Interviewer: The target is a helix-turn-helix protein from Romboutsia: MGLRILKSKRALFGLTQVKVANMMGMNTKTYNLKENGRVDFSLEEVVKISKVLNLNIKEVNEIFLNLDIEN

The starting antibody Fv is: VH: QVQLVQSGAEVKKPGASVKVSCKASGYTFTYYGISWVRQAPGQGLEWMGWIGPLFGTTSYNQKLQGRVTMTTDTSTSTAYMELRSLRSDDTAVYYCARSSDESVGIFEYWGQGTLVTVSS VL: DIVMTQSPDSLAVSLGERATINCKSSQSLFDEDLNINDLTWYQQKPGQPPKLLIYWADTRASGVPDRFSGSGSGTDFTLTISSLQAEDVAVYYCQSDYDDPYTFGQGTKLEIK

The two are predicted to dock like this:
């Protein structure tokens, strides 16, 4: 669910999975598995990908955390 | 044009360390990982590891048993590979290679190679 | 680690004839999500770095002549040179791009008969 948002954000910036994997320092297959929800992102990886995709806290919550937080 | 220019040949004694540089140009350095691949005389290719320059994230070939360190300097677009505790079987040509747009593990551009000779 | 095994170790072919080099991986290189095989071919001439020839088992890299083609799937792959030229004398390597460590075959030396 939230990973569909992640995929959309990546595509919006014109970045392929390979480009993001390069920037993250991650194997292409590993990144694909994480983006498709087969393997979890670590917290360190969430921080890195947030910098790559310029995600704010609200977007991080929508994609990864799904916490019920009111403004 | 994408170019990878490596430092010159080195002669070392067993037990020493060597640090090879790879200066990249013609592309945005932080967008592509750098692998290091070596080739002993008359032998095949051995992948040593790679580094993602944006965060400095590395993955090393376990066969090197922690003797390798890869770093980057993004201000000079330069990757470095240091191999410690050199042995005679570390004599090889050392290449840096840039990943392709198609996969991290496809090596599209290669440096000219750096011969490292380890002899007593 | 994925073991890549090439055959033959060396090959002599007459100018203008077909050269065939085989590569076998110890496990499948097929990526079901992308419908590609993570198999790459390189050419290396004496004193030079490797040069990318074929990626995804069958896709020629930019600038590679049409006489080079790749085929195969899963664990069995083939590099074919349809009409050997003198400049094709080199060592050819297959490589797994499936996962790190990225491993190479032992190489196949191609010579003019």
């Amino acid at each position: 669910m939230g990973l569909r948002i992640l995929k959309s954000k990546r595509a919006l910036f014109g970045l392929t999975q390979v480009k993001v994997a390069n920037m993250m320092g991650m194997n292409t297959k590993t990144y694909n598995l994480k983006e498709n929800g087969r393997v979890d992102f670590s917290l360190e990886e969430v921080v890195k990908i947030s910098k790559v995709l310029n995600l704010n806290i609200k977007e991080v919550n929508e994609i990864f955390l799904n916490l019920d937080i009111e403004n | 044009q994408v170019q990878l220019v490596q430092s010159g040949a080195e002669v070392k004694k067993p037990g020493a360390s060597v640090k090879v540089s790879c200066k990249a140009s013609g592309y945005t350095f932080t967008y592509y990982g750098i692998s290091w691949v070596r080739q002993a005389p008359g032998q095949g290719l051995e992948w040593m590891g790679w580094i993602g320059p944006l965060f400095g994230t590395t993955s090393y070939n376990q066969k090197l048993q922690g003797r390798v360190t890869m770093t980057t300097d993004t201000s000079t677009s330069t990757a470095y590979m240091e191999l410690r505790s050199l042995r005679s079987d570390d004599t090889a040509v050392y290449y840096c290679a840039r990943s392709s747009d198609e996969s991290v593990g496809i090596f599209e551009y290669w440096g000219q190679g750096t011969l490292v000779t380890v002899s007593s | 680690d994925i073991v890549m095994t090439q055959s033959p170790d060396s090959l002599a072919v007459s100018l203008g004839e077909r050269a065939t080099i085989n590569c076998k991986s110890s496990q499948s290189l097929f990526d079901e999500d992308l419908n590609i095989n993570d198999l790459t071919w390189y050419q290396q001439k004496p004193g030079q770095p490797p040069k990318l020839l074929i990626y995804w088992a069958d896709t020629r890299a930019s600038g590679v002549p049409d006489r080079f083609s790749g085929s195969g799937s899963g664990t069995d792959f083939t590099l074919t040179i349809s009409s050997l030229q003198a400049e094709d004398v080199a060592v050819y390597y297959c490589q797994s791009d499936y996962d790190d460590p990225y491993t190479f075959g032992q190489g196949t030396k191609l010579e003019i008969k």

Designer: All structures and binding effects here are computed predictions, not measurements.

Interviewer: Numbering each chain sequentially, what does light p.Asp33Tyr in CDR-L1 do?

Designer: Predicted affinity is essentially unchanged. The aspartate only grazes target Asn32, while the tyrosine rests against target Leu33 and Arg38. The added contact brings no evident benefit, so the starting design remains the parent sequence.

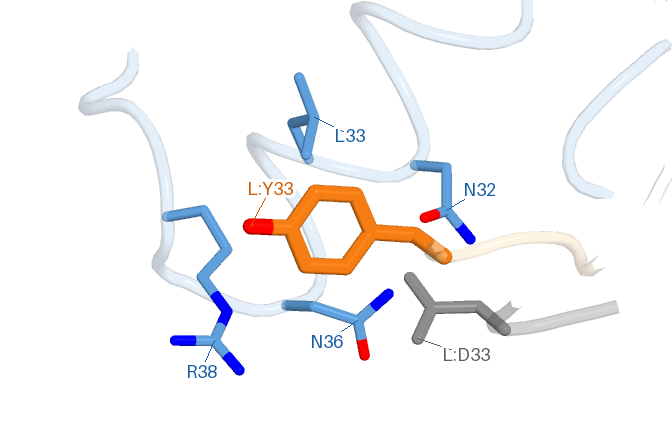
Light p.Asp33Tyr, with the old side chain gray, the new one orange, and target Asn32, Leu33, Asn36 and Arg38 blue. Here and below, any dashes link polar atoms that lie close in one sampled model; a bond that most other predictions lack is treated as absent in the text.

Interviewer: And heavy p.Tyr31Glu, in CDR-H1?

Designer: Predicted affinity increases. Tyrosine lies against target Lys19 and Met23. Glutamate gives up the methionine but keeps the lysine contact and adds a salt bridge to it, so pairing opposite charges probably explains the gain. This mutation enters the parent sequence.

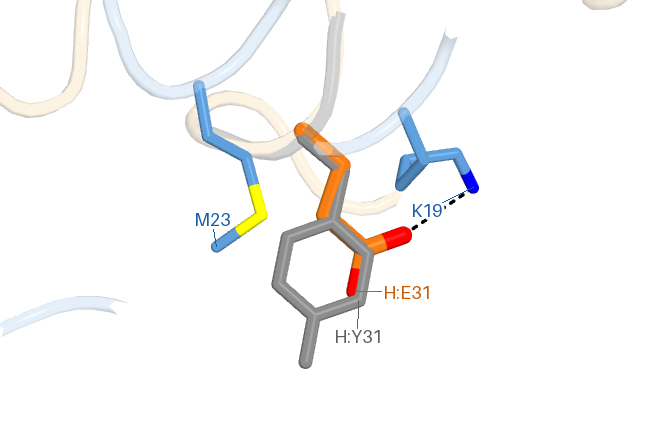
Heavy p.Tyr31Glu beside target Lys19 and Met23.

Interviewer: What about heavy p.Val104Gln, in CDR-H3?

Designer: It decreases predicted affinity, so valine stays. Valine touches target Ala21 and Asn22, and its backbone hydrogen-bonds to target Thr28. Glutamine instead lies along target Asn27 and Thr28, hydrogen-bonding to Met26 and Thr28. Meanwhile, heavy Gly33 loses its backbone hydrogen bond to target Asn22, and light Asp33 loses a salt bridge it makes to target Arg38 in the current parent sequence. The longer polar side chain may unsettle the wider fit.

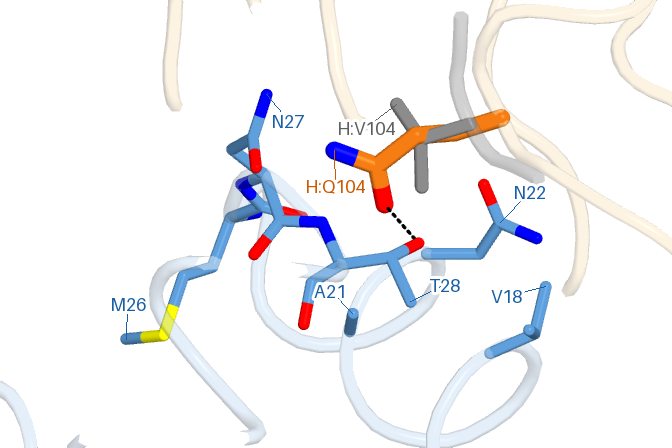
Heavy p.Val104Gln among target Ala21, Asn22, Met26, Asn27 and Thr28.

Interviewer: How does heavy p.Ser103Thr fare next door?

Designer: Predicted affinity decreases sharply, and serine is retained. It sits at the edge of contact with target Val18 and Thr28. Threonine's extra methyl group might crowd the loop, but the variant cannot be placed reliably on the target, so that is a guess.

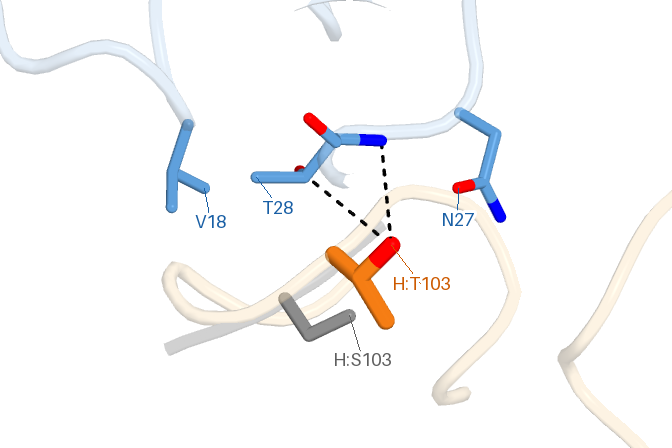
Heavy p.Ser103Thr with target Val18, Asn27 and Thr28.

Interviewer: What happens with heavy p.Gly52Arg, in CDR-H2?

Designer: There is a large decrease in predicted affinity, and the mutation is dropped. Glycine just reaches target Asn22 and Gly25. With arginine, no dependable binding arrangement emerges, perhaps because a long, charged side chain has no room there.

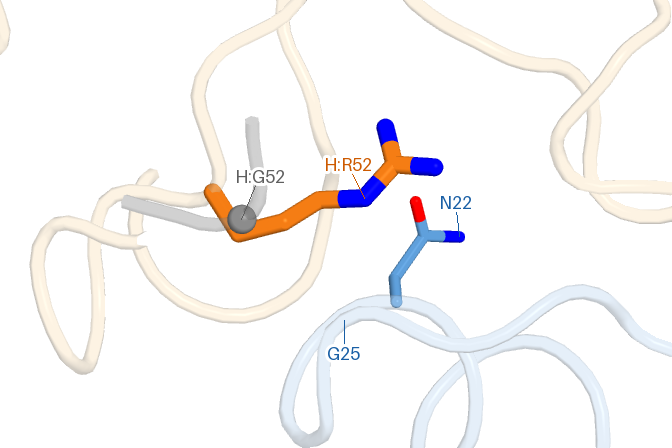
Heavy p.Gly52Arg with target Asn22 and Gly25.

Interviewer: And heavy p.Gly52Ala at the same position?

Designer: Predicted affinity increases, and alanine joins the parent sequence. It brushes target Met23 and Met24 as well as Asn22 and Gly25, although heavy Phe55 loses its packing against both methionines. A methyl group may fill a small gap or steady the backbone, which glycine leaves flexible.

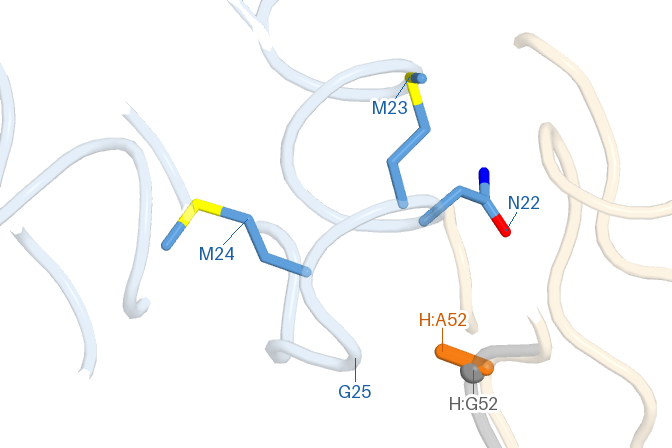
Heavy p.Gly52Ala beside target Asn22, Met23, Met24 and Gly25.

Interviewer: What does light p.Asp33Tyr do in this background?

Designer: Again, predicted affinity holds level. This time the aspartate starts with a salt bridge to target Arg38, which tyrosine exchanges for packing against target Leu33 and Arg38. The trade appears even, and aspartate stays.

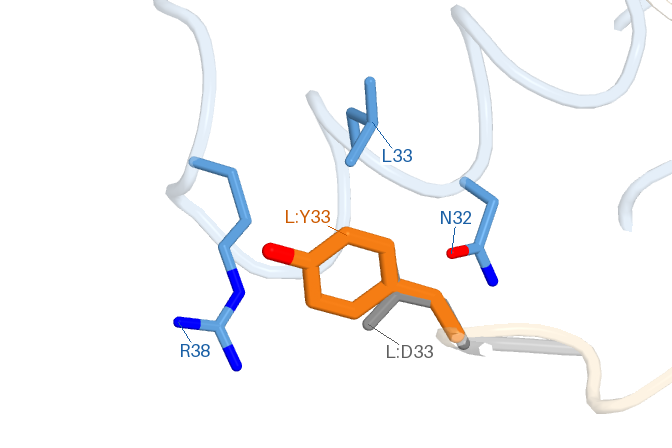
Light p.Asp33Tyr near target Asn32, Leu33 and Arg38.

Interviewer: This round combines heavy p.Phe55Gln in CDR-H2 with light p.Tyr102Asp in CDR-L3. What follows?

Designer: Predicted affinity decreases steeply, and neither is kept. In the parent sequence, heavy Phe55 leans on target Lys48, Lys51 and Val52, while light Tyr102 hydrogen-bonds to target Asn27. With both rings replaced by smaller polar groups, the complex has no trustworthy predicted structure. Either mutation, or both, could be responsible.

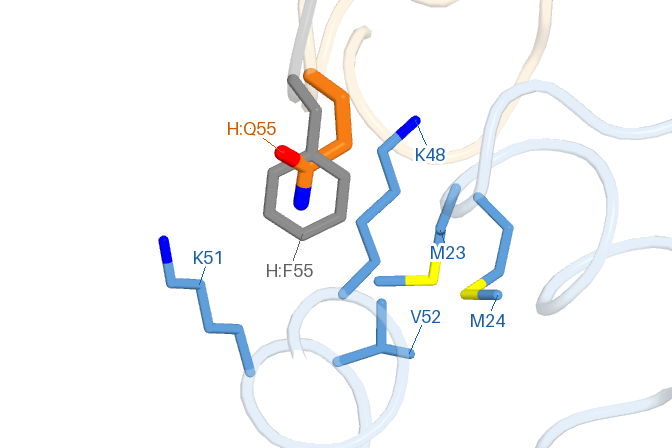
Heavy p.Phe55Gln with target Met23, Met24, Lys48, Lys51 and Val52.

Interviewer: What about heavy p.Ala52Tyr?

Designer: It greatly decreases predicted affinity, so alanine remains. Alanine lightly touches the target from Asn22 to Gly25, whereas the tyrosine variant's placement is uncertain. Together with the arginine result, this suggests room for a methyl group but not for a bulky side chain.

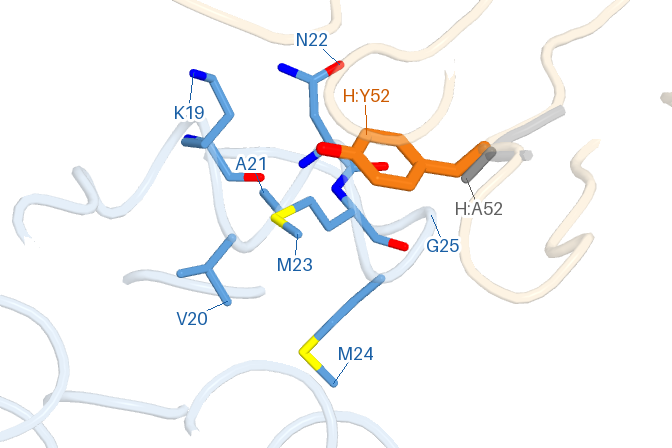
Heavy p.Ala52Tyr laid onto the earlier design's pose, with target Lys19 through Gly25.

Interviewer: Back in CDR-H1, how does heavy p.Glu31Asp compare?

Designer: Predicted affinity is about the same, and glutamate stays. The shorter aspartate still touches target Lys19 but lacks the salt bridge. A negative charge near that lysine may therefore be enough, even without close pairing.

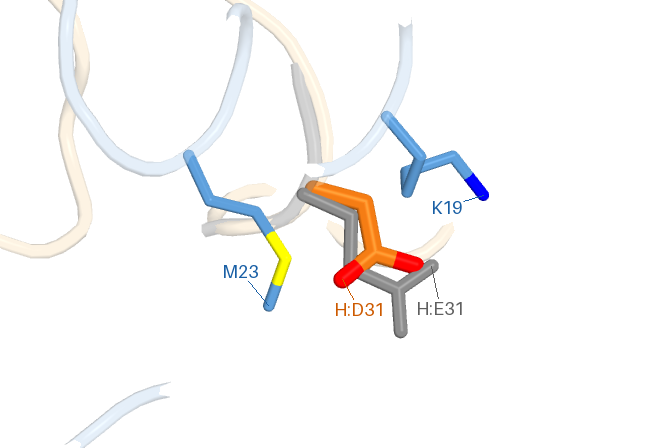
Heavy p.Glu31Asp beside target Lys19 and Met23.

Interviewer: And at the neighbouring position, heavy p.Tyr32Ser?

Designer: A large decrease in predicted affinity results, so tyrosine is kept. Its ring lies against target Lys19, while serine only skims target Asn22. Heavy Ser103 also loses a hydrogen bond that it makes to target Thr28 in the parent sequence. The ring plausibly covers the lysine's hydrocarbon stem and helps position CDR-H3.

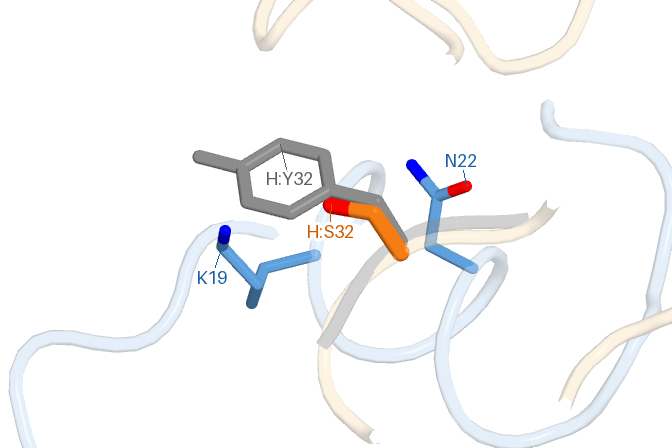
Heavy p.Tyr32Ser with target Lys19 and Asn22.

Interviewer: What does heavy p.Glu31Ser do?

Designer: Predicted affinity decreases, and the parent sequence stands. Glutamate's packing and salt bridge with target Lys19 give way to faint contacts with target Lys19, Asn22 and Met23. Both neutral residues tried here, tyrosine and serine, trail glutamate while aspartate matches it, which points to charge.

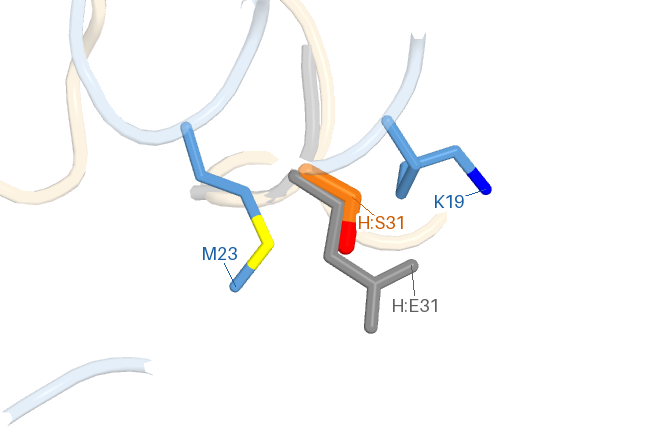
Heavy p.Glu31Ser near target Lys19 and Met23.

Interviewer: How about heavy p.Phe55Val?

Designer: That decreases predicted affinity, so phenylalanine remains. Its ring spans target Lys48, Lys51 and Val52, whereas valine meets target Met24 and Lys48. Heavy Leu54 gains a backbone hydrogen bond to target Lys51 and contact with target Val52, apparently without making up the difference. Side-chain reach seems to matter on this patch, since valine is hydrophobic too.

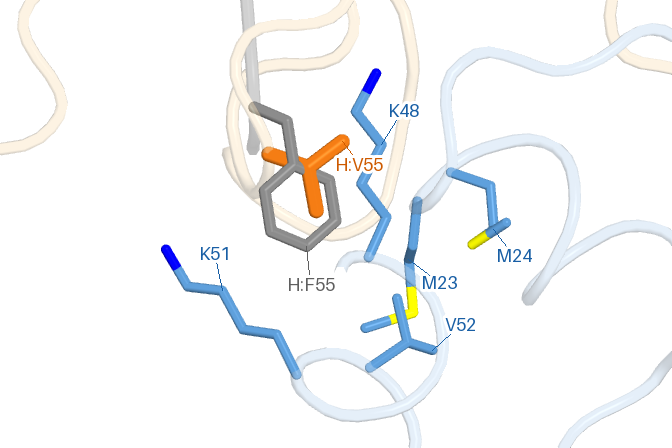
Heavy p.Phe55Val among target Met23, Met24, Lys48, Lys51 and Val52.

Interviewer: What comes of heavy p.Trp50Thr in CDR-H2 together with heavy p.Val104Ile in CDR-H3?

Designer: Predicted affinity decreases greatly, and both are discarded. Tryptophan covers target Asn22, Gly25 and Met26, but threonine makes no lasting contact. Isoleucine touches target Asn22 and Gly25, giving up valine's contacts with target Ala21 and Asn27 and its backbone bond to Thr28. Heavy Ser99 gains a hydrogen bond to target Asn22, but heavy Gly33, heavy Ser103 and light Tyr102 lose theirs to the target. Removing the broad ring may be costly, though this round cannot separate the mutations.

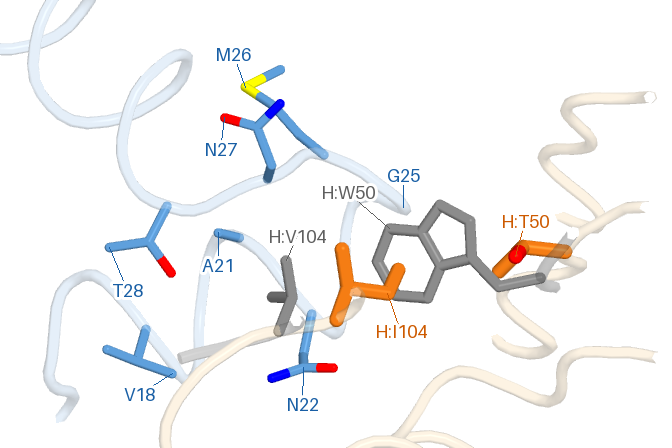
Heavy p.Trp50Thr and p.Val104Ile with target Ala21, Asn22, Gly25, Met26, Asn27 and Thr28.

Interviewer: And light p.Ile36Arg in CDR-L1 with light p.Asp100Glu in CDR-L3?

Designer: The pair increases predicted affinity and enters the parent sequence. Isoleucine has no consistent target contact, and arginine just grazes target Thr28. Glutamate, like the aspartate before it, only brushes target Asn27. These contacts do not explain the gain, and neither mutation can be credited alone.

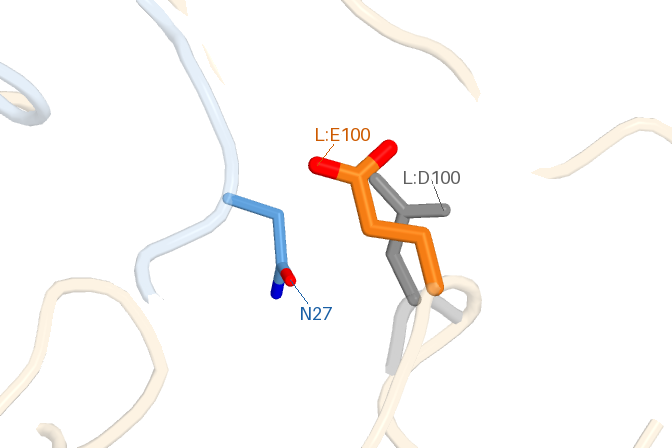
Light p.Asp100Glu beside target Asn27.

Interviewer: Which design comes out best overall?

Designer: The one carrying heavy p.Tyr31Glu and p.Gly52Ala with light p.Ile36Arg and p.Asp100Glu. Its predicted affinity is far above that of the starting design, and its interface is modelled with confidence. Its sequence is: VH: QVQLVQSGAEVKKPGASVKVSCKASGYTFTEYGISWVRQAPGQGLEWMGWIAPLFGTTSYNQKLQGRVTMTTDTSTSTAYMELRSLRSDDTAVYYCARSSDESVGIFEYWGQGTLVTVSS VL: DIVMTQSPDSLAVSLGERATINCKSSQSLFDEDLNRNDLTWYQQKPGQPPKLLIYWADTRASGVPDRFSGSGSGTDFTLTISSLQAEDVAVYYCQSDYDEPYTFGQGTKLEIK

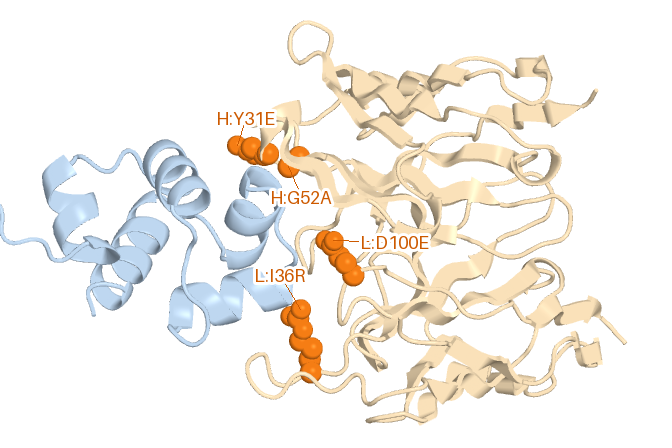
The whole final complex, with the target pale blue, the binder pale orange, and side chains that differ from the start as orange spheres.

Interviewer: So what does this target want from a binder?

Designer: Around target Lys19, the predictions favor an acidic residue at heavy 31 and the ring of heavy Tyr32, with heavy Asp101 adding a salt bridge. Along target Ala21 to Thr28, they favor a close fit: alanine at heavy 52, serine at heavy 103 and valine at heavy 104. Heavy Trp50 and light Tyr102 also meet that stretch, though each is changed only alongside another mutation. Against target Lys48, Lys51 and Val52, the broad ring of heavy Phe55 is preferred.

On the light chain, Asp31 and Asp33 pair with target Lys29 and Arg38 respectively, although tyrosine serves about as well at light 33. Light Arg36 and Glu100 are favored together, for unclear reasons.

The predictions argue against bulk at heavy 52, threonine at heavy 103, glutamine at heavy 104, losing the charge at heavy 31, and trading the rings at heavy 32 or 55 for small side chains.